# Nanobody mutations against the basic strand of an ASCH domain

The binder covers a strongly basic surface of the target. Strand residues M8, M9, R10 and V11 run through its centre and lead into K12 and R13. R29 lies on a neighbouring strand, and G49 and R50 form a loop at one edge. Y32, I93 and Y94 add a patch that is more aromatic and greasy, with S92 beside it. The target is an ASCH domain-containing protein from Candidatus Magasanikbacteria, and the binder is a nanobody.

All structures and binding effects described here are computed predictions; none has been measured.

Target sequence: MEKTVMRMMRVKRQYFNAILAGTKPLEVRVGYSNIKGIKKGEHIRLECGRHYGIVEVADVRIYPTFAEMLAHEKAGQIVPDDSARALNILRSIYPKEKEDLGVYVFQFKVIKKATGN

Starting nanobody sequence: QVQLQESGGGLVQAGESLRLSCAASGGTFSDYDMGWFRQAPGKEREFVASIWYNGINTYAMDFVKGRFTISRDNSKNTLYLQMNSLKPEDTAVYYCAATDGGEFVESEEYYDYWGQGTQVTVSS

Predicted complex (target, then binder):
């Protein structure tokens, strides 16, 4: 295969900047069907507005709840600027029925730093 | 940074239409994803619809789907909400909001900038 279709993830600017600077290596999502299909070794195009970067999925870890995930993961690698409130932040983004889809942690390795279109 | 101002609210009868506008100033409008929220008397503010910076990708809640259309004109720095077939339960203060990137989210915490709101009242 010469070139594969690259998945895209949209992220908020503060997290986009942190991911591509290497200070937020862990991205947390809930188990929508497109999230469940993401595999270790896959390259992902991260987008924020018209800017993008590329990361590799170095690892995928799955948990039943945000609380259980935070018992095993470093909150500072998920929410670098506000790690003490990580659980509250995640629950404000994802209601309980979305958390029930499963909690996915993607560990990123930066491949291409942010560029503008 | 970006400032938002809604307009176009008012009093209408059930079944009528309104178009809300949200004028943006300060910052670069095309860097922002935009959303509409509403707050009925005695209720919490709720998500209505969102649109990506590019004006193409949209998402709307089921309770307004088919009746409300979100759109934007980046050349005029303006976000719109076309509200058709209005019902008394659509009565609320409507807010536009902006975020500098992210997924389609129903959570108001994803939006950093907010307008002051415009009142929509739908009588039976």
């Amino acid at each position: 295969m010469e070139k594969t279709v690259m998945r895209m993830m949209r992220v908020k600017r503060q997290y986009f900047n942190a991911i591509l600077a290497g200070t937020k290596p862990l991205e947390v999502r809930v188990g929508y069907s497109n999230i469940k299909g993401i595999k270790k070794g896959e390259h992902i195009r991260l987008e924020c507005g018209r800017h993008y970067g590329i990361v590799e999925v170095a690892d995928v870890r799955i948990y039943p709840t945000f609380a259980e995930m935070l018992a095993h993961e470093k909150a500072g690698q998920i929410v670098p600027d506000d790690s003490a409130r990580a659980l509250n932040i995640l629950r404000s983004i994802y209601p309980k029925e979305k958390e029930d889809l499963g909690v996915y942690v993607f560990q990123f390795k930066v491949i291409k730093k942010a560029t503008g279109n | 940074q970006v400032q938002l101002q809604e307009s176009g609210g008012g009093l209408v009868q059930a079944g009528e239409s309104l178009r809300l506008s949200c004028a943006a100033s300060g910052g670069t409008f095309s860097d922002y994803d935009m959303g509409w929220f509403r707050q009925a008397p005695g209720k919490e503010r709720e998500f209505v619809a969102s649109i990506w910076y590019n004006g193409i990708n949209t998402y709307a809640m089921d309770f307004v789907k088919g009746r409300f259309t979100i759109s934007r004109d980046n050349s005029k720095n303006t976000l719109y909400l076309q509200m058709n077939s209005l019902k008394p339960e659509d009565t609320a203060v409507y807010y536009c909001a902006a975020t500098d990137g992210g997924e389609f989210v129903e959570s108001e915490e994803y939006y950093d900038y907010w307008g002051q709101g415009t009142q929509v009242t739908v009588s039976s």

Numbering is sequential along each chain, not a standard antibody scheme. In the starting model, the binder's D31 and D33 (CDR1) form salt bridges with R50 and R10. W52 and Y53 (CDR2) pack on R10 and G49, and CDR3 lies along the strand and reaches S92 and I93. Each step tests one mutation on the template, the best design so far.

## Step 1: F104→E

Replacing the CDR3 phenylalanine with glutamate is predicted to stabilize the complex by a large margin, so F104→E enters the template. F104 has no steady contact with the target. E104 hydrogen-bonds to Y32 and packs on Y32, I93 and Y94. The gain probably comes from a polar, charged side chain finding a partner that the greasy ring lacked.

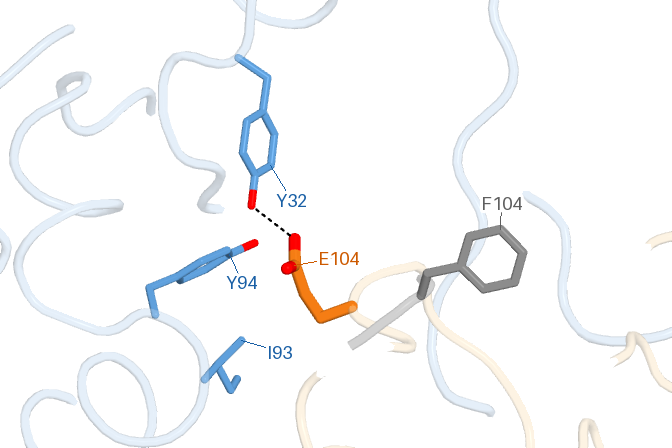
Close-up of F104→E with target residues Y32, I93 and Y94; the old side chain is gray, the new one orange and the target blue. In every panel, a dashed line is a polar contact in that particular model; some don't hold up in repeat predictions, and the text doesn't count them.

## Step 2: Y110→V

With valine at this CDR3 position, predicted binding is essentially unchanged, and the template stays as it is. Y110 packs on K12 and I93, and its backbone hydrogen-bonds to K12. V110 loses the packing but keeps the backbone bond, while S107 gains a hydrogen bond to the backbone of S92. The retained bond may be why so large a cut in side-chain size costs so little.

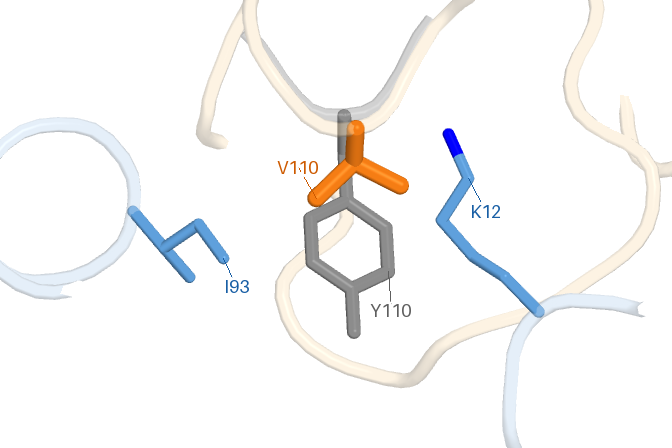
Close-up of Y110→V with target residues K12 and I93.

## Step 3: D31→S

This CDR1 mutation is predicted to be strongly damaging and is not kept. In this template's model, D31 makes only a marginal contact with R13, and the serine variant has no reliably placed interface to compare. The contacts therefore don't explain the size of the drop, though losing a negative charge near so many arginines may contribute.

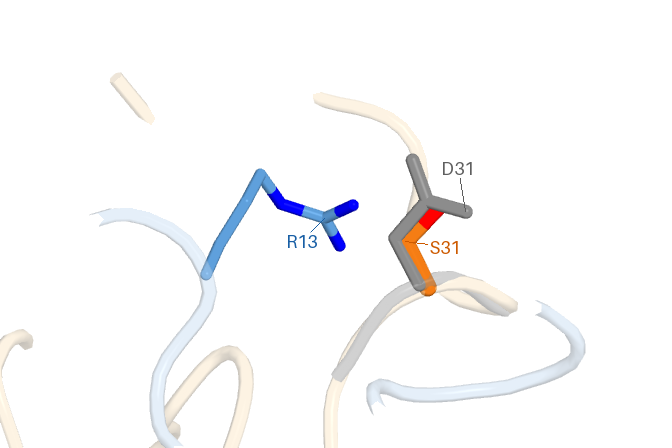
Close-up of D31→S near target residue R13, with the variant laid onto the earlier design's pose.

## Step 4: E103→Q

Glutamine in the middle of CDR3 is far inferior to glutamate by the score, so E103 remains. E103 forms a salt bridge with R29, hydrogen-bonds to the backbone of R10, and packs on M9 and R10. Q103 keeps only a hydrogen bond to R29. Glutamine is nearly the same size but neutral, so the missing charge is the likely problem.

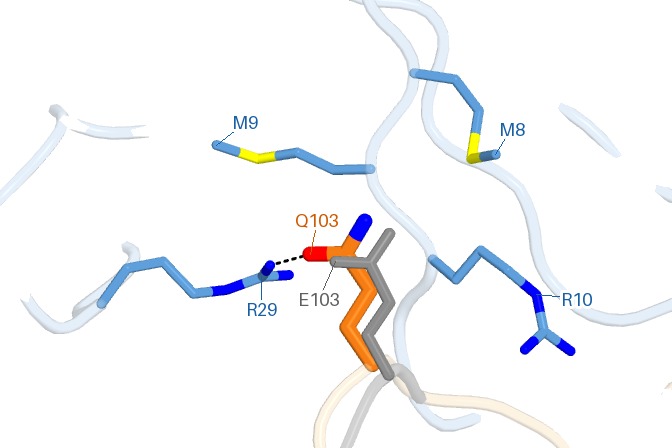
Close-up of E103→Q with target residues M8, M9, R10 and R29.

## Step 5: D33→R

Arginine at this CDR1 position is predicted to destabilize the complex severely, and the template is retained. D33 forms a salt bridge with the target's R10. The variant's interface can't be modelled with confidence, so its contacts are unknown. Putting a positive charge where the template pairs a negative one with R10 would be expected to cause repulsion.

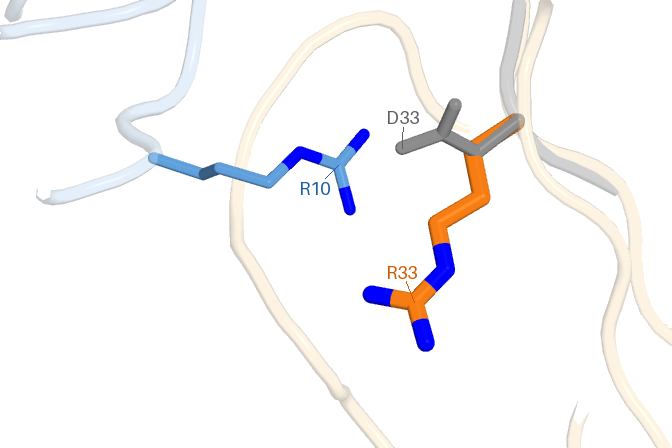
Close-up of D33→R near target residue R10, with the variant laid onto the earlier design's pose.

## Step 6: D33→E

Predicted binding is reduced when the same aspartate becomes glutamate, so D33 stays. The loss is plain, though smaller than with arginine. E33 still forms the salt bridge with R10, so the listed contacts don't account for the result. The longer side chain may simply fit less well here.

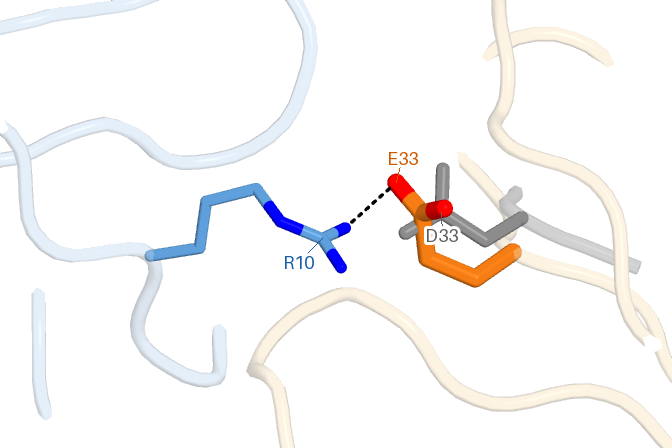
Close-up of D33→E with target residue R10.

## Step 7: Y53→G

Glycine at this CDR2 position is predicted to be highly damaging, and the mutation is dropped. Y53 hydrogen-bonds to the backbone of G49 and packs on G49 and R50. G53 makes no steady contact with the target, as might be expected of a residue with no side chain to fill the space.

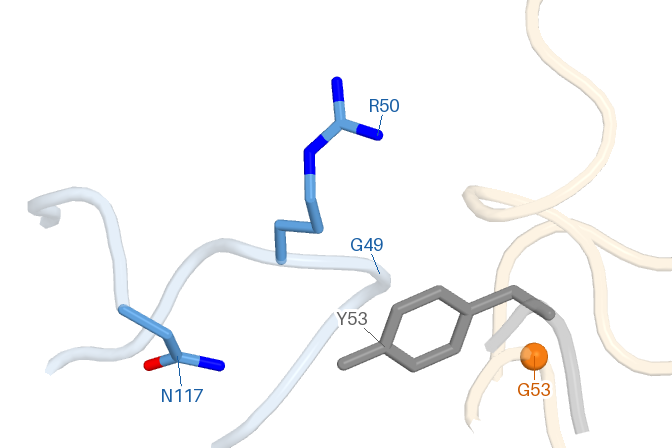
Close-up of Y53→G with target residues G49, R50 and N117.

## Step 8: D100→L

Leucine near the start of CDR3 is much inferior by the score, and D100 is kept. D100 forms a salt bridge with R13, packs on it and hydrogen-bonds to its backbone. No trustworthy interface emerges for the leucine variant. An uncharged, greasy side chain can't replace the salt bridge or the hydrogen bond, which probably matters on so basic a surface.

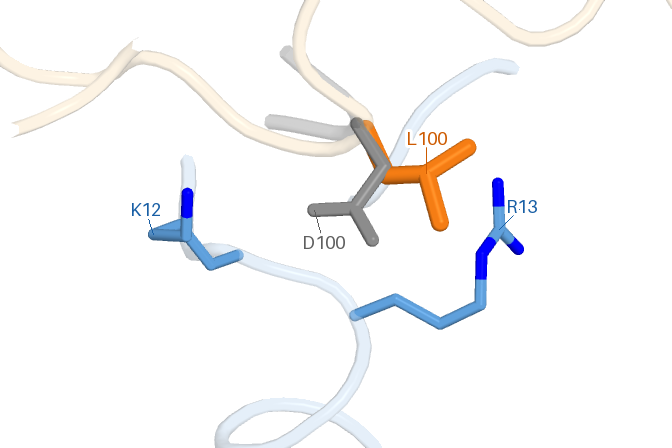
Close-up of D100→L with target residues K12 and R13, with the variant laid onto the earlier design's pose.

## Step 9: E109→A

Trimming this CDR3 glutamate to alanine is predicted to be advantageous, and E109→A joins F104→E in the template. Both E109 and A109 pack on S92, while S107 gains a hydrogen bond to the backbone of S92. E109 has no basic partner in the model, so its charge may have brought little benefit. The contacts explain the gain only in part.

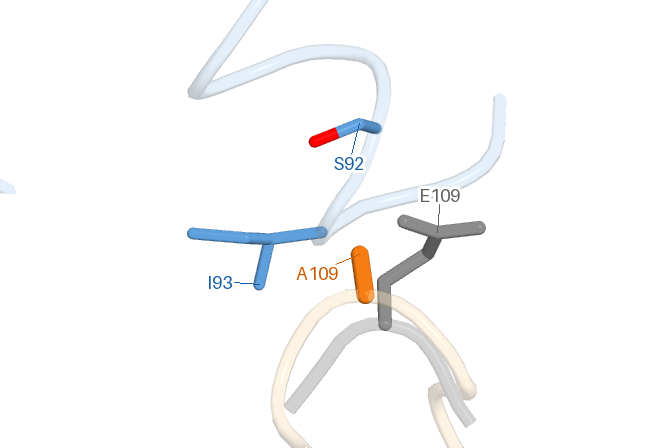
Close-up of E109→A with target residues S92 and I93.

## Step 10: Y53→L

Leucine at position 53 is inferior to tyrosine by the score, but the drop is smaller than with glycine. The template keeps Y53. L53 still packs on G49 but loses the hydrogen bond to that residue's backbone and the packing on R50. D100 gains a salt bridge with K12, which evidently doesn't compensate. Leucine supplies bulk without tyrosine's hydroxyl or aromatic ring, a likely reason for the intermediate result.

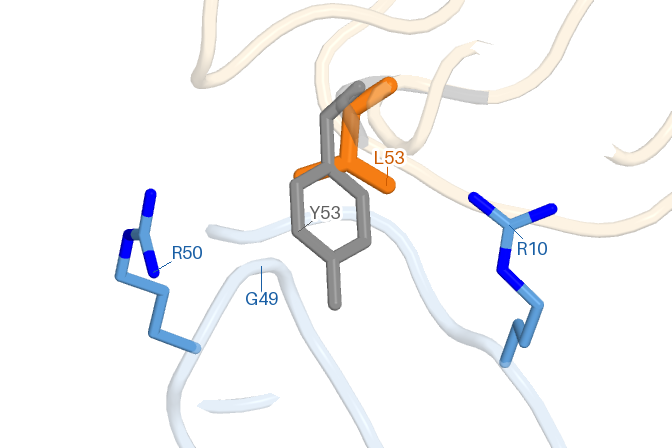
Close-up of Y53→L with target residues R10, G49 and R50.

## Step 11: D112→Y

Tyrosine near the end of CDR3 is predicted to weaken binding greatly, so D112 stays. D112 forms a salt bridge with K12, whereas the variant yields no dependable placement. Tyrosine is bulkier and uncharged, so it can't restore that ionic pairing.

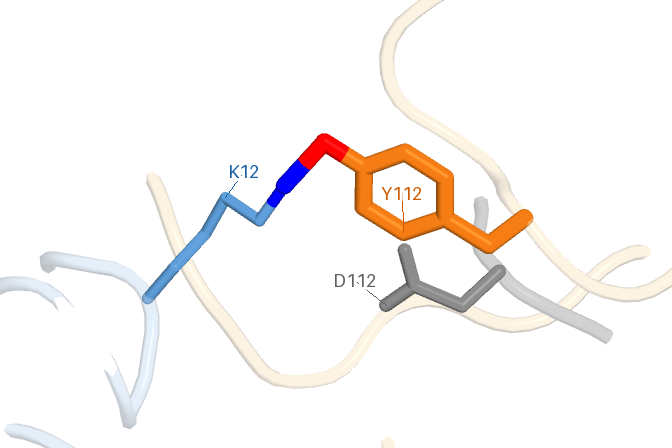
Close-up of D112→Y with target residue K12.

## Step 12: T99→G

Predicted binding is sharply reduced by glycine at the base of CDR3, and T99 is kept. T99 hydrogen-bonds to K12, and G99 has no side chain with which to do so. Other contacts shift as well: D31 loses its salt bridge with R50 and G102 its backbone bond to R10, while D100 gains a salt bridge with R13. Glycine's flexibility may disturb the loop, but the model can't separate that from the lost hydrogen bond.

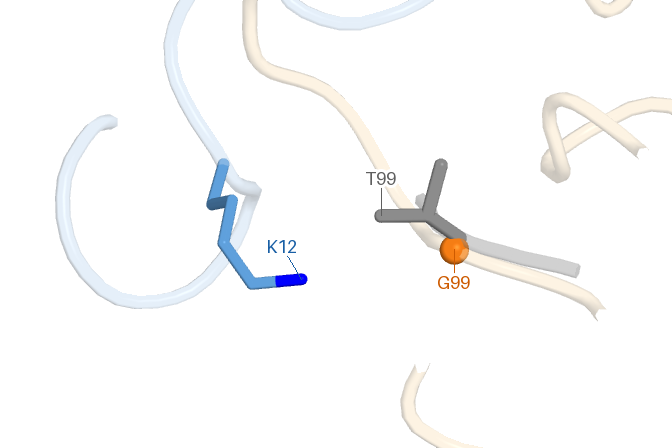
Close-up of T99→G with target residue K12.

## Step 13: D31→S

Retested on the newer template, serine in CDR1 is again predicted to be damaging, though less severely than before. D31 is retained. Here D31 forms a salt bridge with R50, and S31 has no steady contact. E104 also loses its packing on Y32. Serine is small and neutral, so the loss of charge pairing is a reasonable explanation.

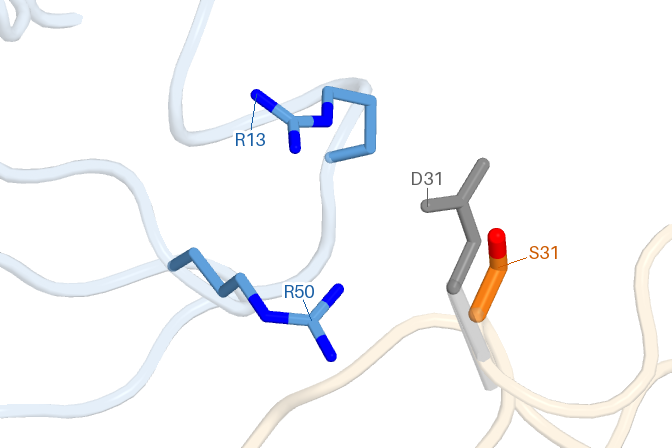
Close-up of D31→S with target residues R13 and R50.

## Step 14: E103→D

Shortening the CDR3 glutamate to aspartate is predicted to stabilize the complex, and E103→D is carried forward. D103 keeps the salt bridge with R29, the packing on R10 and the hydrogen bond to R10's backbone. It adds a backbone-to-backbone hydrogen bond with R10, and D100 gains a salt bridge with K12. The shorter acid probably lets the loop sit closer to the strand while preserving the charge.

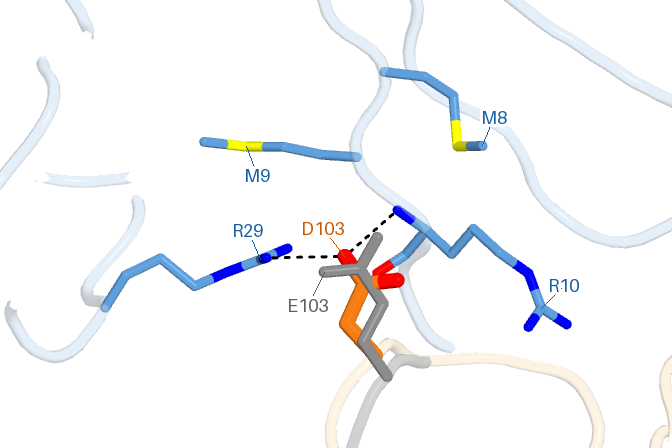
Close-up of E103→D with target residues M8, M9, R10 and R29.

## Step 15: E104→P

Proline at position 104 is far inferior by the score, and E104 remains. P104 still packs on I93 and Y94 but loses the hydrogen bond to Y32 and the packing on it. Next door, D103 loses its salt bridge with R29 and its side-chain contacts with R10. Proline's rigidity may be disturbing the loop.

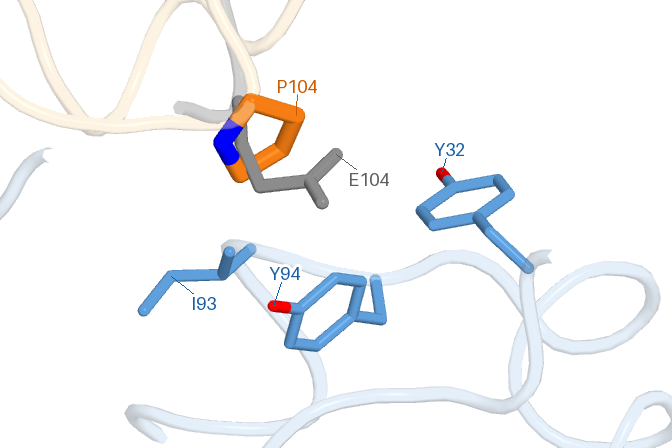
Close-up of E104→P with target residues Y32, I93 and Y94.

## The resulting design

The best design carries F104→E, E109→A and E103→D, and its predicted binding is far better than the starting nanobody's.

Final nanobody sequence: QVQLQESGGGLVQAGESLRLSCAASGGTFSDYDMGWFRQAPGKEREFVASIWYNGINTYAMDFVKGRFTISRDNSKNTLYLQMNSLKPEDTAVYYCAATDGGDEVESEAYYDYWGQGTQVTVSS

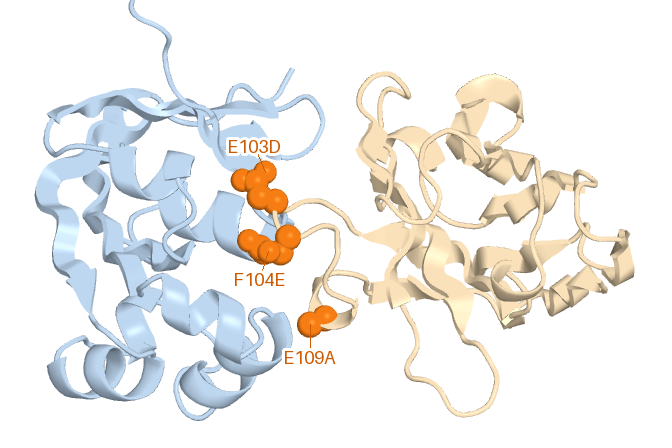
The whole final complex, with the target in pale blue, the binder in pale orange and the side chains that differ from the start shown as orange spheres.

## What this target wants from a binder

The predictions favor acidic side chains facing the basic strand and its neighbours. Aspartate is preferred at 33, opposite R10, and at 103, facing R10 and R29; at both positions it outranks glutamate, so length matters as well as charge. Aspartates at 31, 100 and 112 also appear important, although few replacements were tried and several gave no readable interface.

Position 104 favors glutamate, which reaches Y32, over phenylalanine or proline. Position 53 favors tyrosine, with its ring and hydroxyl, over leucine and especially glycine. T99 seems worth keeping, with only glycine tested against it. Position 110 tolerates valine, and 109 prefers small alanine to glutamate, so not every site gains from bulk or charge.

The changes to avoid are those that neutralize or reverse the acids facing the arginines and lysine, and those that put glycine or proline at the tested contact positions.